Q: What is the target, and where does the binder sit on it? The binder is an antibody Fv, and these are the sequences.

Target: LKVEDLLCPISLEIMTDPVVIETGHTYDRSSITKWFGSGNITCPITGKILTSTELVDNVSVRQVIRKHCKTNGIV

Starting binder: VH: EVQLVESGGGLVQPGGSLRLSCAASGFRFRYVIMNWVRQAPGKGLEWVGQINNKERGGTTHYAESVKGRFTISRDDSKNSLYLQMNSLKTEDTAVYYCARKTPFSSKSFYWGQGTTVTVSS VL: DIVMTQTPLSLSVTPGQPASISCKSSQSVVNEAFGTFLNWVLQKPGQSPQRLIYEASNRDSGVPDRFSGSGSGTDFTLKISRVEAEDVGVYYCMQTLRRLTFGQGTKLEIK

A: The target is the U-box domain of U-box domain-containing protein 18 from Arabidopsis thaliana. The site takes in its loop residues Pro9 to Leu12 and Cys43 to Gly47, strand residue His25, and helical residues including Glu4, Asp5, Lys34, Trp35 and Ser38. Binder residues are marked heavy or light and numbered sequentially along each chain. All structures and binding effects here are computed, not measured.

Q: What does heavy Arg28Ala + heavy Glu55Phe do?

A: The pair is expected to help, and becomes the baseline. In CDR-H1, heavy Ala28 gives up a salt bridge to target Asp5. In CDR-H2, heavy Phe55 trades a hydrogen bond to target His25 for packing against it, while still resting on target Ile45 and Thr46. A ring may suit that partly nonpolar patch, but neither substitution is tested alone.

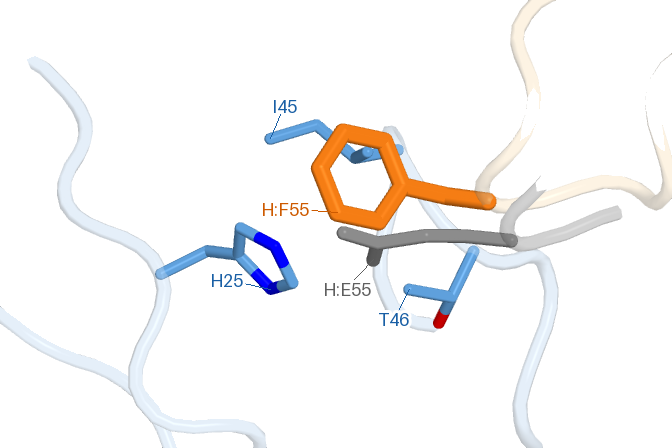
Heavy Glu55Phe beside target His25, Ile45 and Thr46, with the old side chain gray, the new one orange and target residues blue. These views use one predicted model apiece and draw its polar contacts as dashes; the text counts only contacts that most of the models share.

Q: How about heavy Lys101Ser + heavy Ser105Asn + light Asn58Ser?

A: These are expected to help greatly, and all three join the baseline. In CDR-H3, heavy Ser105 has no lasting contact, whereas asparagine hydrogen-bonds to the backbone of target Ile10 and Ser11 and lies against Leu12. Its longer amide side chain plausibly reaches what serine cannot. The other two positions make no stable contact before or after, though they could act indirectly.

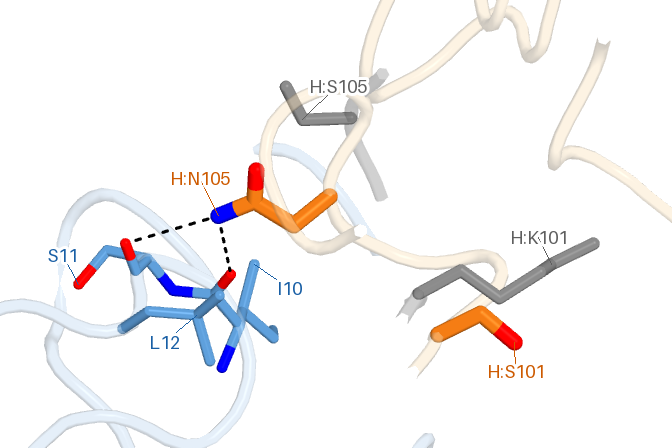
Heavy Ser105Asn and Lys101Ser with target Ile10, Ser11 and Leu12.

Q: And heavy Ser108Trp + light Phe34Glu?

A: That design is expected to hurt badly, so the baseline stays. No reliable complex emerges. Light Phe34, in CDR-L1, normally covers target Ile10 and Trp35, a hydrophobic surface probably ill suited to a charge. Heavy Ser108 only grazes target Leu12, and tryptophan might crowd that spot.

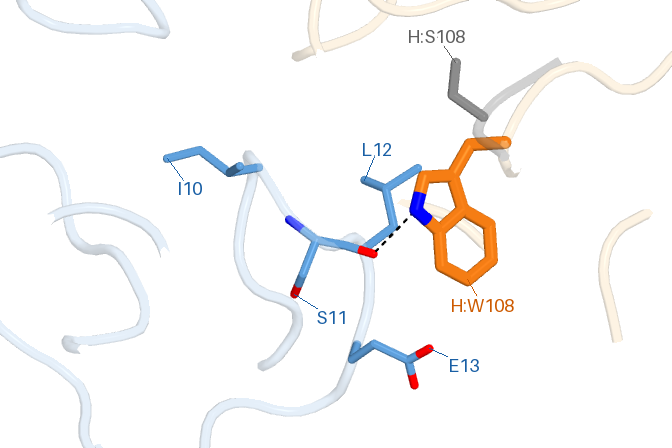
Heavy Ser108Trp with target Ile10, Ser11, Leu12 and Glu13.

Q: What comes of heavy Phe55Glu + heavy Asn105Ser + heavy Ser108Ala?

A: They are expected to hurt. Heavy Glu55 regains its hydrogen bond to target His25, but heavy Ser105 loses asparagine's backbone bonds, a likely cost. Heavy Ala108, like serine, just brushes target Leu12.

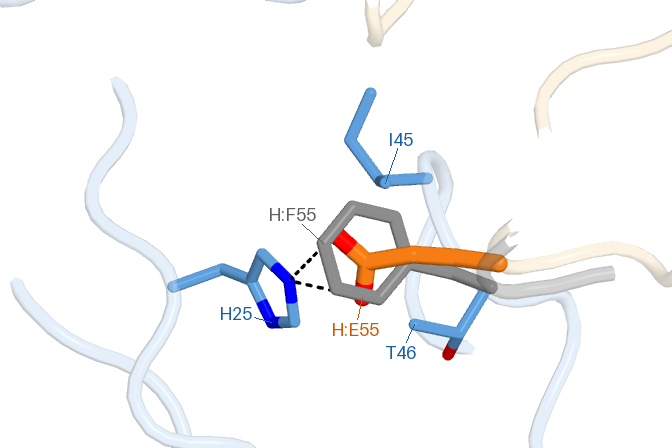
Heavy Phe55Glu with target His25, Ile45 and Thr46.

Q: What about heavy Phe55Trp + heavy Arg56Leu + light Ala33Lys?

A: This combination is expected to hurt severely. The binder cannot be placed with confidence, so only the old contacts offer clues. Heavy Arg56 hydrogen-bonds to the backbone of target Pro44 and Ile45, which a leucine side chain cannot do. Larger residues may also fit poorly where heavy Phe55 meets target Ile45 and light Ala33 meets target Trp35.

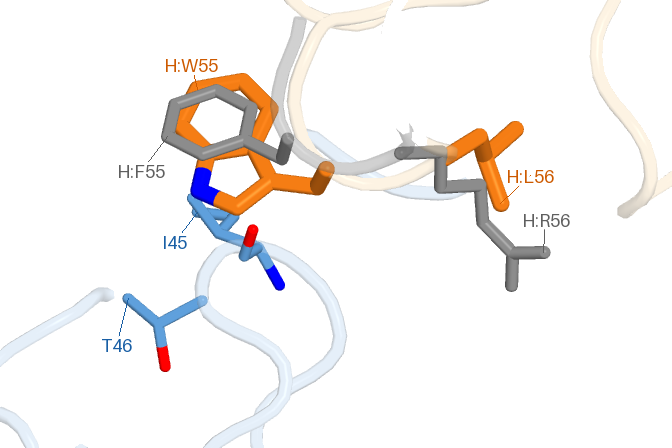
Heavy Phe55Trp and Arg56Leu near target Ile45 and Thr46, with the old binder laid onto the new pose.

Q: How does heavy Asn105Thr + light Ala33Thr fare?

A: It is expected to hurt a great deal. Heavy Thr105 only skims target Ile10 and Leu12, without the backbone bonds. Light Thr33 leaves target Trp35 for Lys34 and Ser38, hydrogen-bonding to the latter. That bond and new contacts elsewhere apparently fail to compensate.

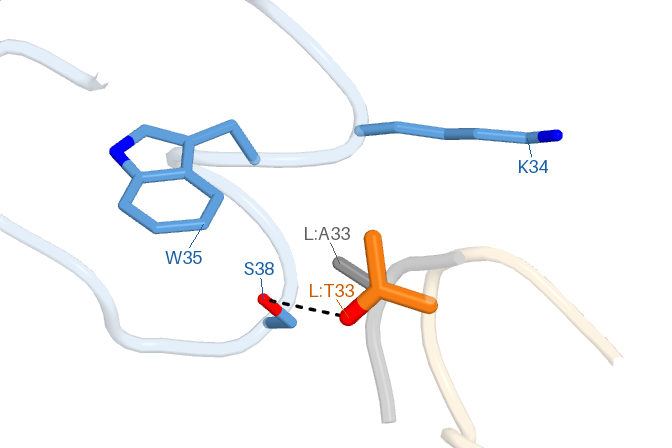
Light Ala33Thr with target Lys34, Trp35 and Ser38.

Q: And heavy Tyr31Met + heavy Arg56Thr?

A: Together they are expected to hurt sharply, and the binding geometry becomes uncertain. Methionine removes the heavy Tyr31 ring that rests on target Pro9 and Ile45, while threonine is probably too short to reach the backbone that heavy Arg56 holds. Either loss could be responsible.

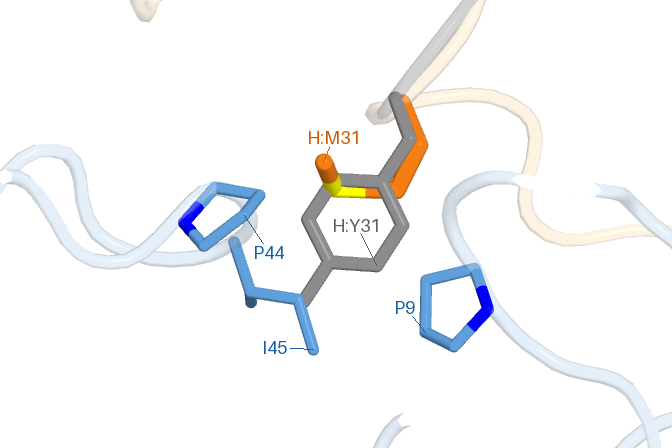
Heavy Tyr31Met near target Pro9, Pro44 and Ile45, with the old binder overlaid on the new pose.

Q: What happens with heavy Asn105Trp + light Glu32Asn?

A: The design is expected to hurt greatly. Heavy Trp105 leans on target Ser11 but lacks asparagine's hydrogen bonds, suggesting that bulk cannot replace them. Light position 32 hardly reaches target Ser38 with either side chain.

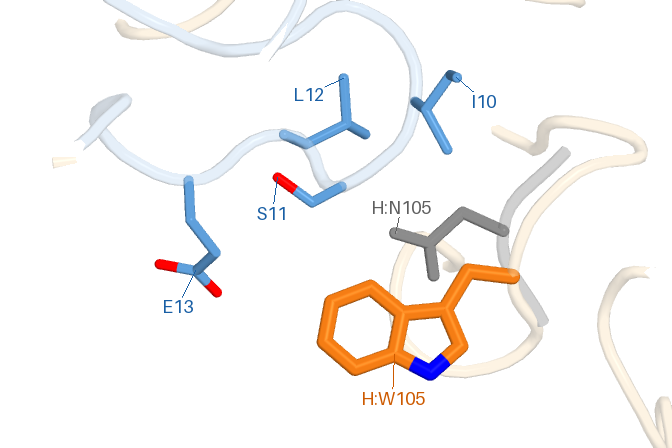
Heavy Asn105Trp with target Ile10, Ser11, Leu12 and Glu13.

Q: And heavy Asn53Phe + heavy Asn105Trp?

A: This too is expected to hurt badly. Heavy Phe53 packs against target Ile45 instead of hydrogen-bonding to its backbone, and heavy Trp105 again merely rests on target Ser11. Both target loops lose a polar anchor, which may explain the outcome.

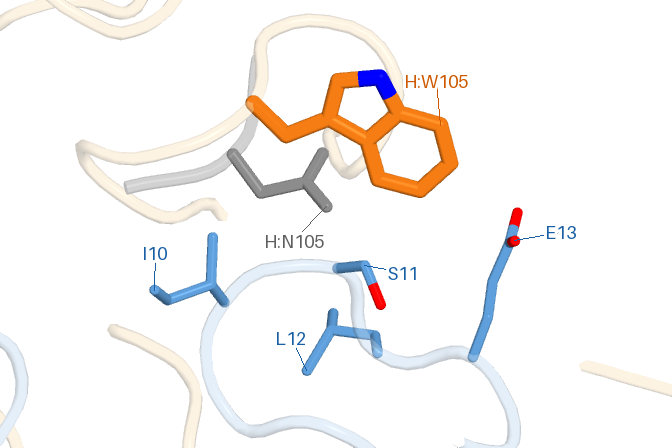
Heavy Asn105Trp beside target Ile10, Ser11, Leu12 and Glu13.

Q: What does heavy Ala28Arg + heavy Phe55Glu + heavy Asn105Ser give?

A: Restoring these starting residues is expected to hurt severely. Heavy Arg28 recovers its salt bridge to target Asp5, but heavy Arg30 loses its own. Heavy Glu55 keeps target Ile45 and Thr46 but not His25, and heavy Ser105 lets go of the target backbone.

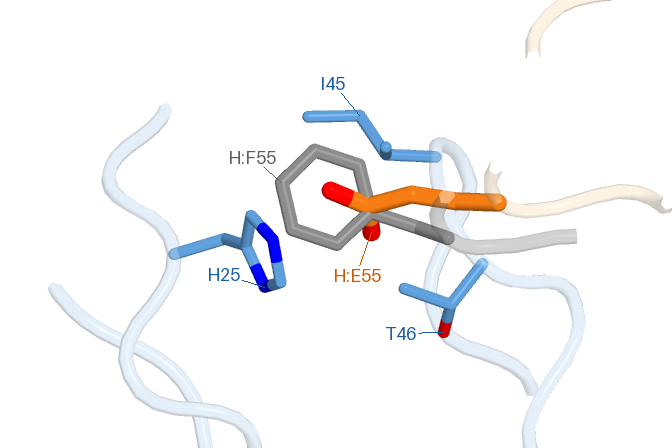
Heavy Phe55Glu beside target His25, Ile45 and Thr46.

Q: How about heavy Phe55Leu + heavy Phe104Lys + light Phe34Asp?

A: They are expected to hurt a great deal, with no dependable model of the complex. In the baseline, heavy Phe104 and light Phe34 both cover target Ile10 and Trp35, and the former also meets target Pro44. Burying charges there is probably costly, and the effect of heavy Leu55 cannot be separated out.

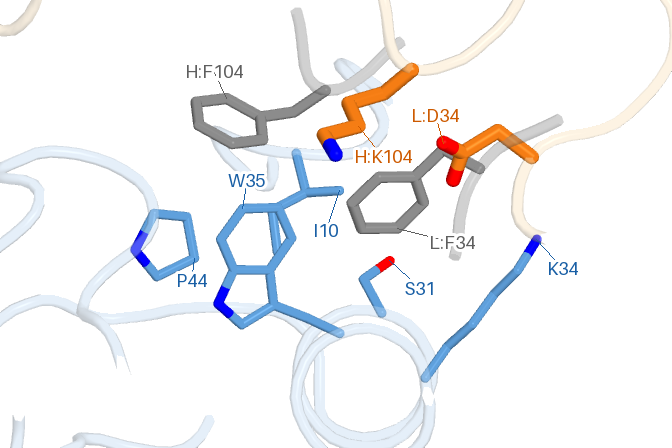
Heavy Phe104Lys and light Phe34Asp with target Ile10, Ser31, Lys34, Trp35 and Pro44.

Q: What about heavy Ala28Arg + heavy Phe55Glu + light Val30Leu?

A: Little change is expected, and the baseline stands. Heavy Arg28 takes over the salt bridge to target Asp5 from heavy Arg30, heavy Glu55 hydrogen-bonds to target His25, and light position 30 still has no steady contact. Heavy Phe55 thus looks dispensable here. The same two reversions fare far worse alongside heavy Asn105Ser, which points to that asparagine.

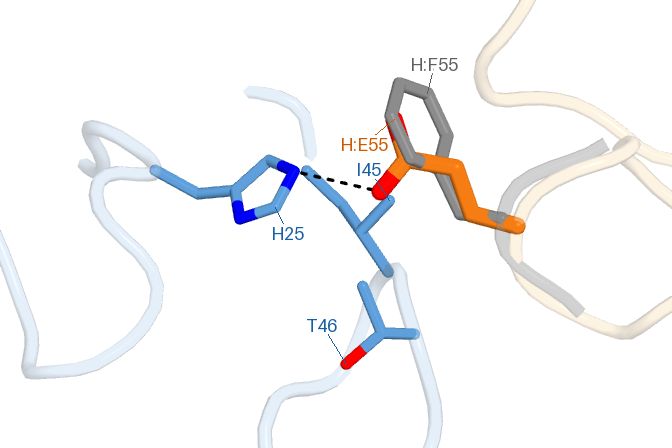
Heavy Phe55Glu near target His25, Ile45 and Thr46.

Q: And heavy Asn105Met + light Phe34Glu?

A: That pair is expected to hurt sharply. Heavy Met105 only brushes target Ile10 and Ser11, while light Glu34 keeps target Trp35 but loses Ile10. Lost hydrogen bonds and poorer hydrophobic cover may both contribute.

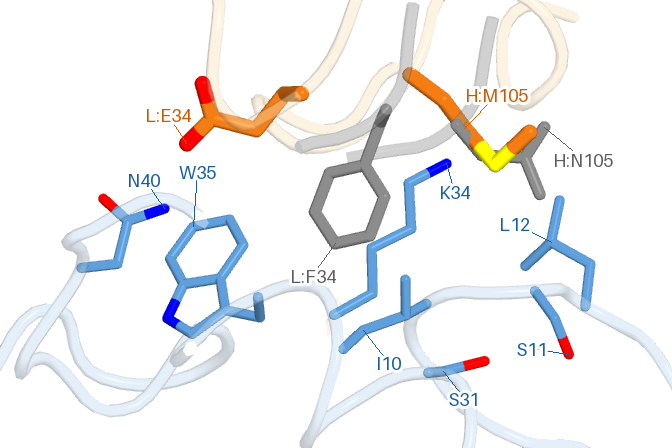
Light Phe34Glu and heavy Asn105Met with target Ile10, Ser11, Leu12 and Trp35, among others.

Q: What follows from heavy Arg30Lys + heavy Asn105Ser + heavy Ser108Pro?

A: These are expected to hurt greatly. Heavy Lys30 keeps the positive charge but not the salt bridge to target Asp5, and heavy Ser105 again drops the backbone bonds. Heavy Pro108 sits more firmly against target Leu12, seemingly too small a return.

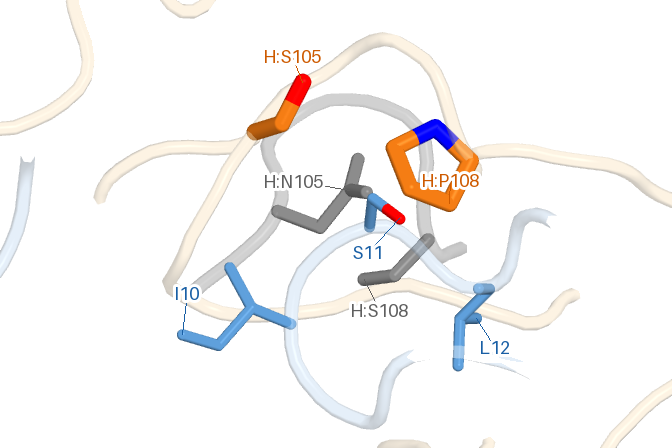
Heavy Asn105Ser and Ser108Pro with target Ile10, Ser11 and Leu12.

Q: How does heavy Ala28Asn + heavy Phe104Trp do?

A: It is expected neither to help nor to hurt, and is not kept. Heavy Trp104 meets target Ile10, Trp35 and Pro44 as phenylalanine does, so a larger aromatic seems tolerated. Heavy Asn28 gains a hydrogen bond to target Asp5 while heavy Arg30 loses its salt bridge there.

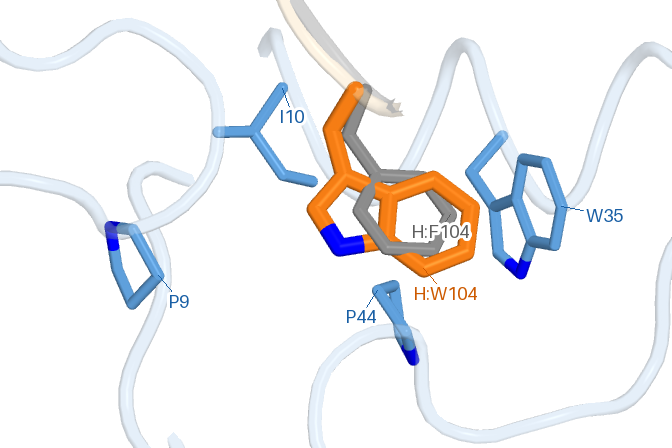
Heavy Phe104Trp with target Pro9, Ile10, Trp35 and Pro44.

Q: And heavy Ser106Pro + light Arg99Tyr?

A: These substitutions are expected to help, and both enter the baseline. Neither position steadily touches the target before or after, so direct contacts do not explain it. Proline may stiffen CDR-H3 beside heavy Asn105, but that is conjecture. Elsewhere, heavy Arg56 gains packing against target Ile45.

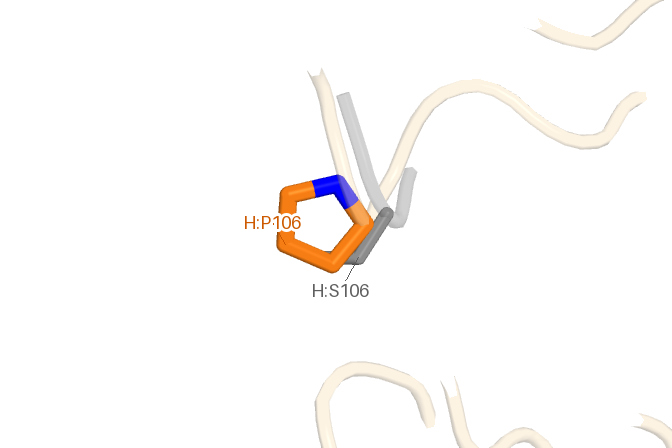
Heavy Ser106Pro, with no target residue close enough to draw.

Q: What about heavy Ala28Asn + light Glu32His?

A: Predicted binding stays about level, so neither is adopted. Where alanine makes only glancing contact, heavy Asn28 hydrogen-bonds to target Asp5 and the backbone of target Glu4. Such bonds may do little more than replace bonds to water. Light His32, like glutamate, scarcely meets target Ser38.

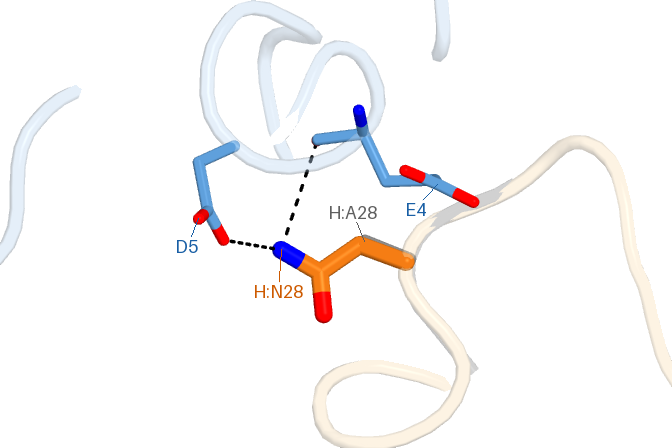
Heavy Ala28Asn with target Glu4 and Asp5.

Q: Which design comes out best overall?

A: The one with heavy Arg28Ala + Glu55Phe + Lys101Ser + Ser105Asn + Ser106Pro and light Asn58Ser + Arg99Tyr. It is predicted to bind far better than the start, with a confidently modelled interface.

Final binder: VH: EVQLVESGGGLVQPGGSLRLSCAASGFAFRYVIMNWVRQAPGKGLEWVGQINNKFRGGTTHYAESVKGRFTISRDDSKNSLYLQMNSLKTEDTAVYYCARSTPFNPKSFYWGQGTTVTVSS VL: DIVMTQTPLSLSVTPGQPASISCKSSQSVVNEAFGTFLNWVLQKPGQSPQRLIYEASSRDSGVPDRFSGSGSGTDFTLKISRVEAEDVGVYYCMQTLRYLTFGQGTKLEIK

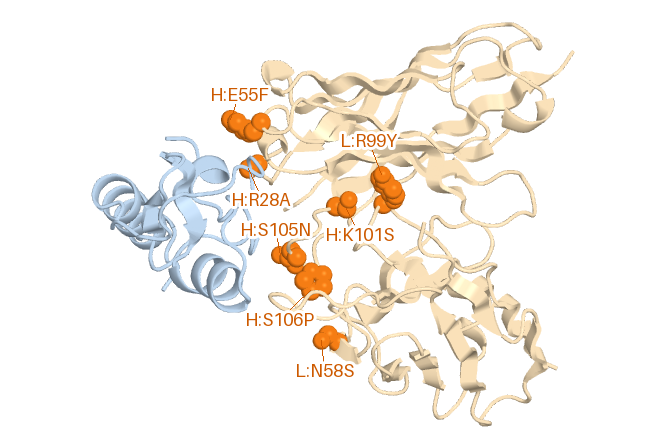
The whole final complex, with the target pale blue, the binder pale orange and side chains that differ from the start as orange spheres.

Q: So what does this target want from a binder?

A: The predictions favor aromatic cover for its hydrophobic surface: phenylalanine or tryptophan at heavy 104 and phenylalanine at light 34 over target Ile10 and Trp35, with heavy Tyr31 on target Pro9 and Ile45. They also favor polar side chains that reach its loop backbones: heavy Asn105 at target Ile10 and Ser11, and heavy Asn53 and Arg56 around target Ile45. Heavy Arg30 adds a salt bridge to target Asp5, while heavy positions 28 and 55 look more forgiving.

Since the substitutions come in groups, these individual roles are inferred. Still, the predictions argue against putting charges on the hydrophobic patch, enlarging light Ala33, or trading backbone hydrogen bonds for bulk. Most consistently, they disfavor every design that replaces heavy Asn105, whether with serine, threonine, methionine or tryptophan.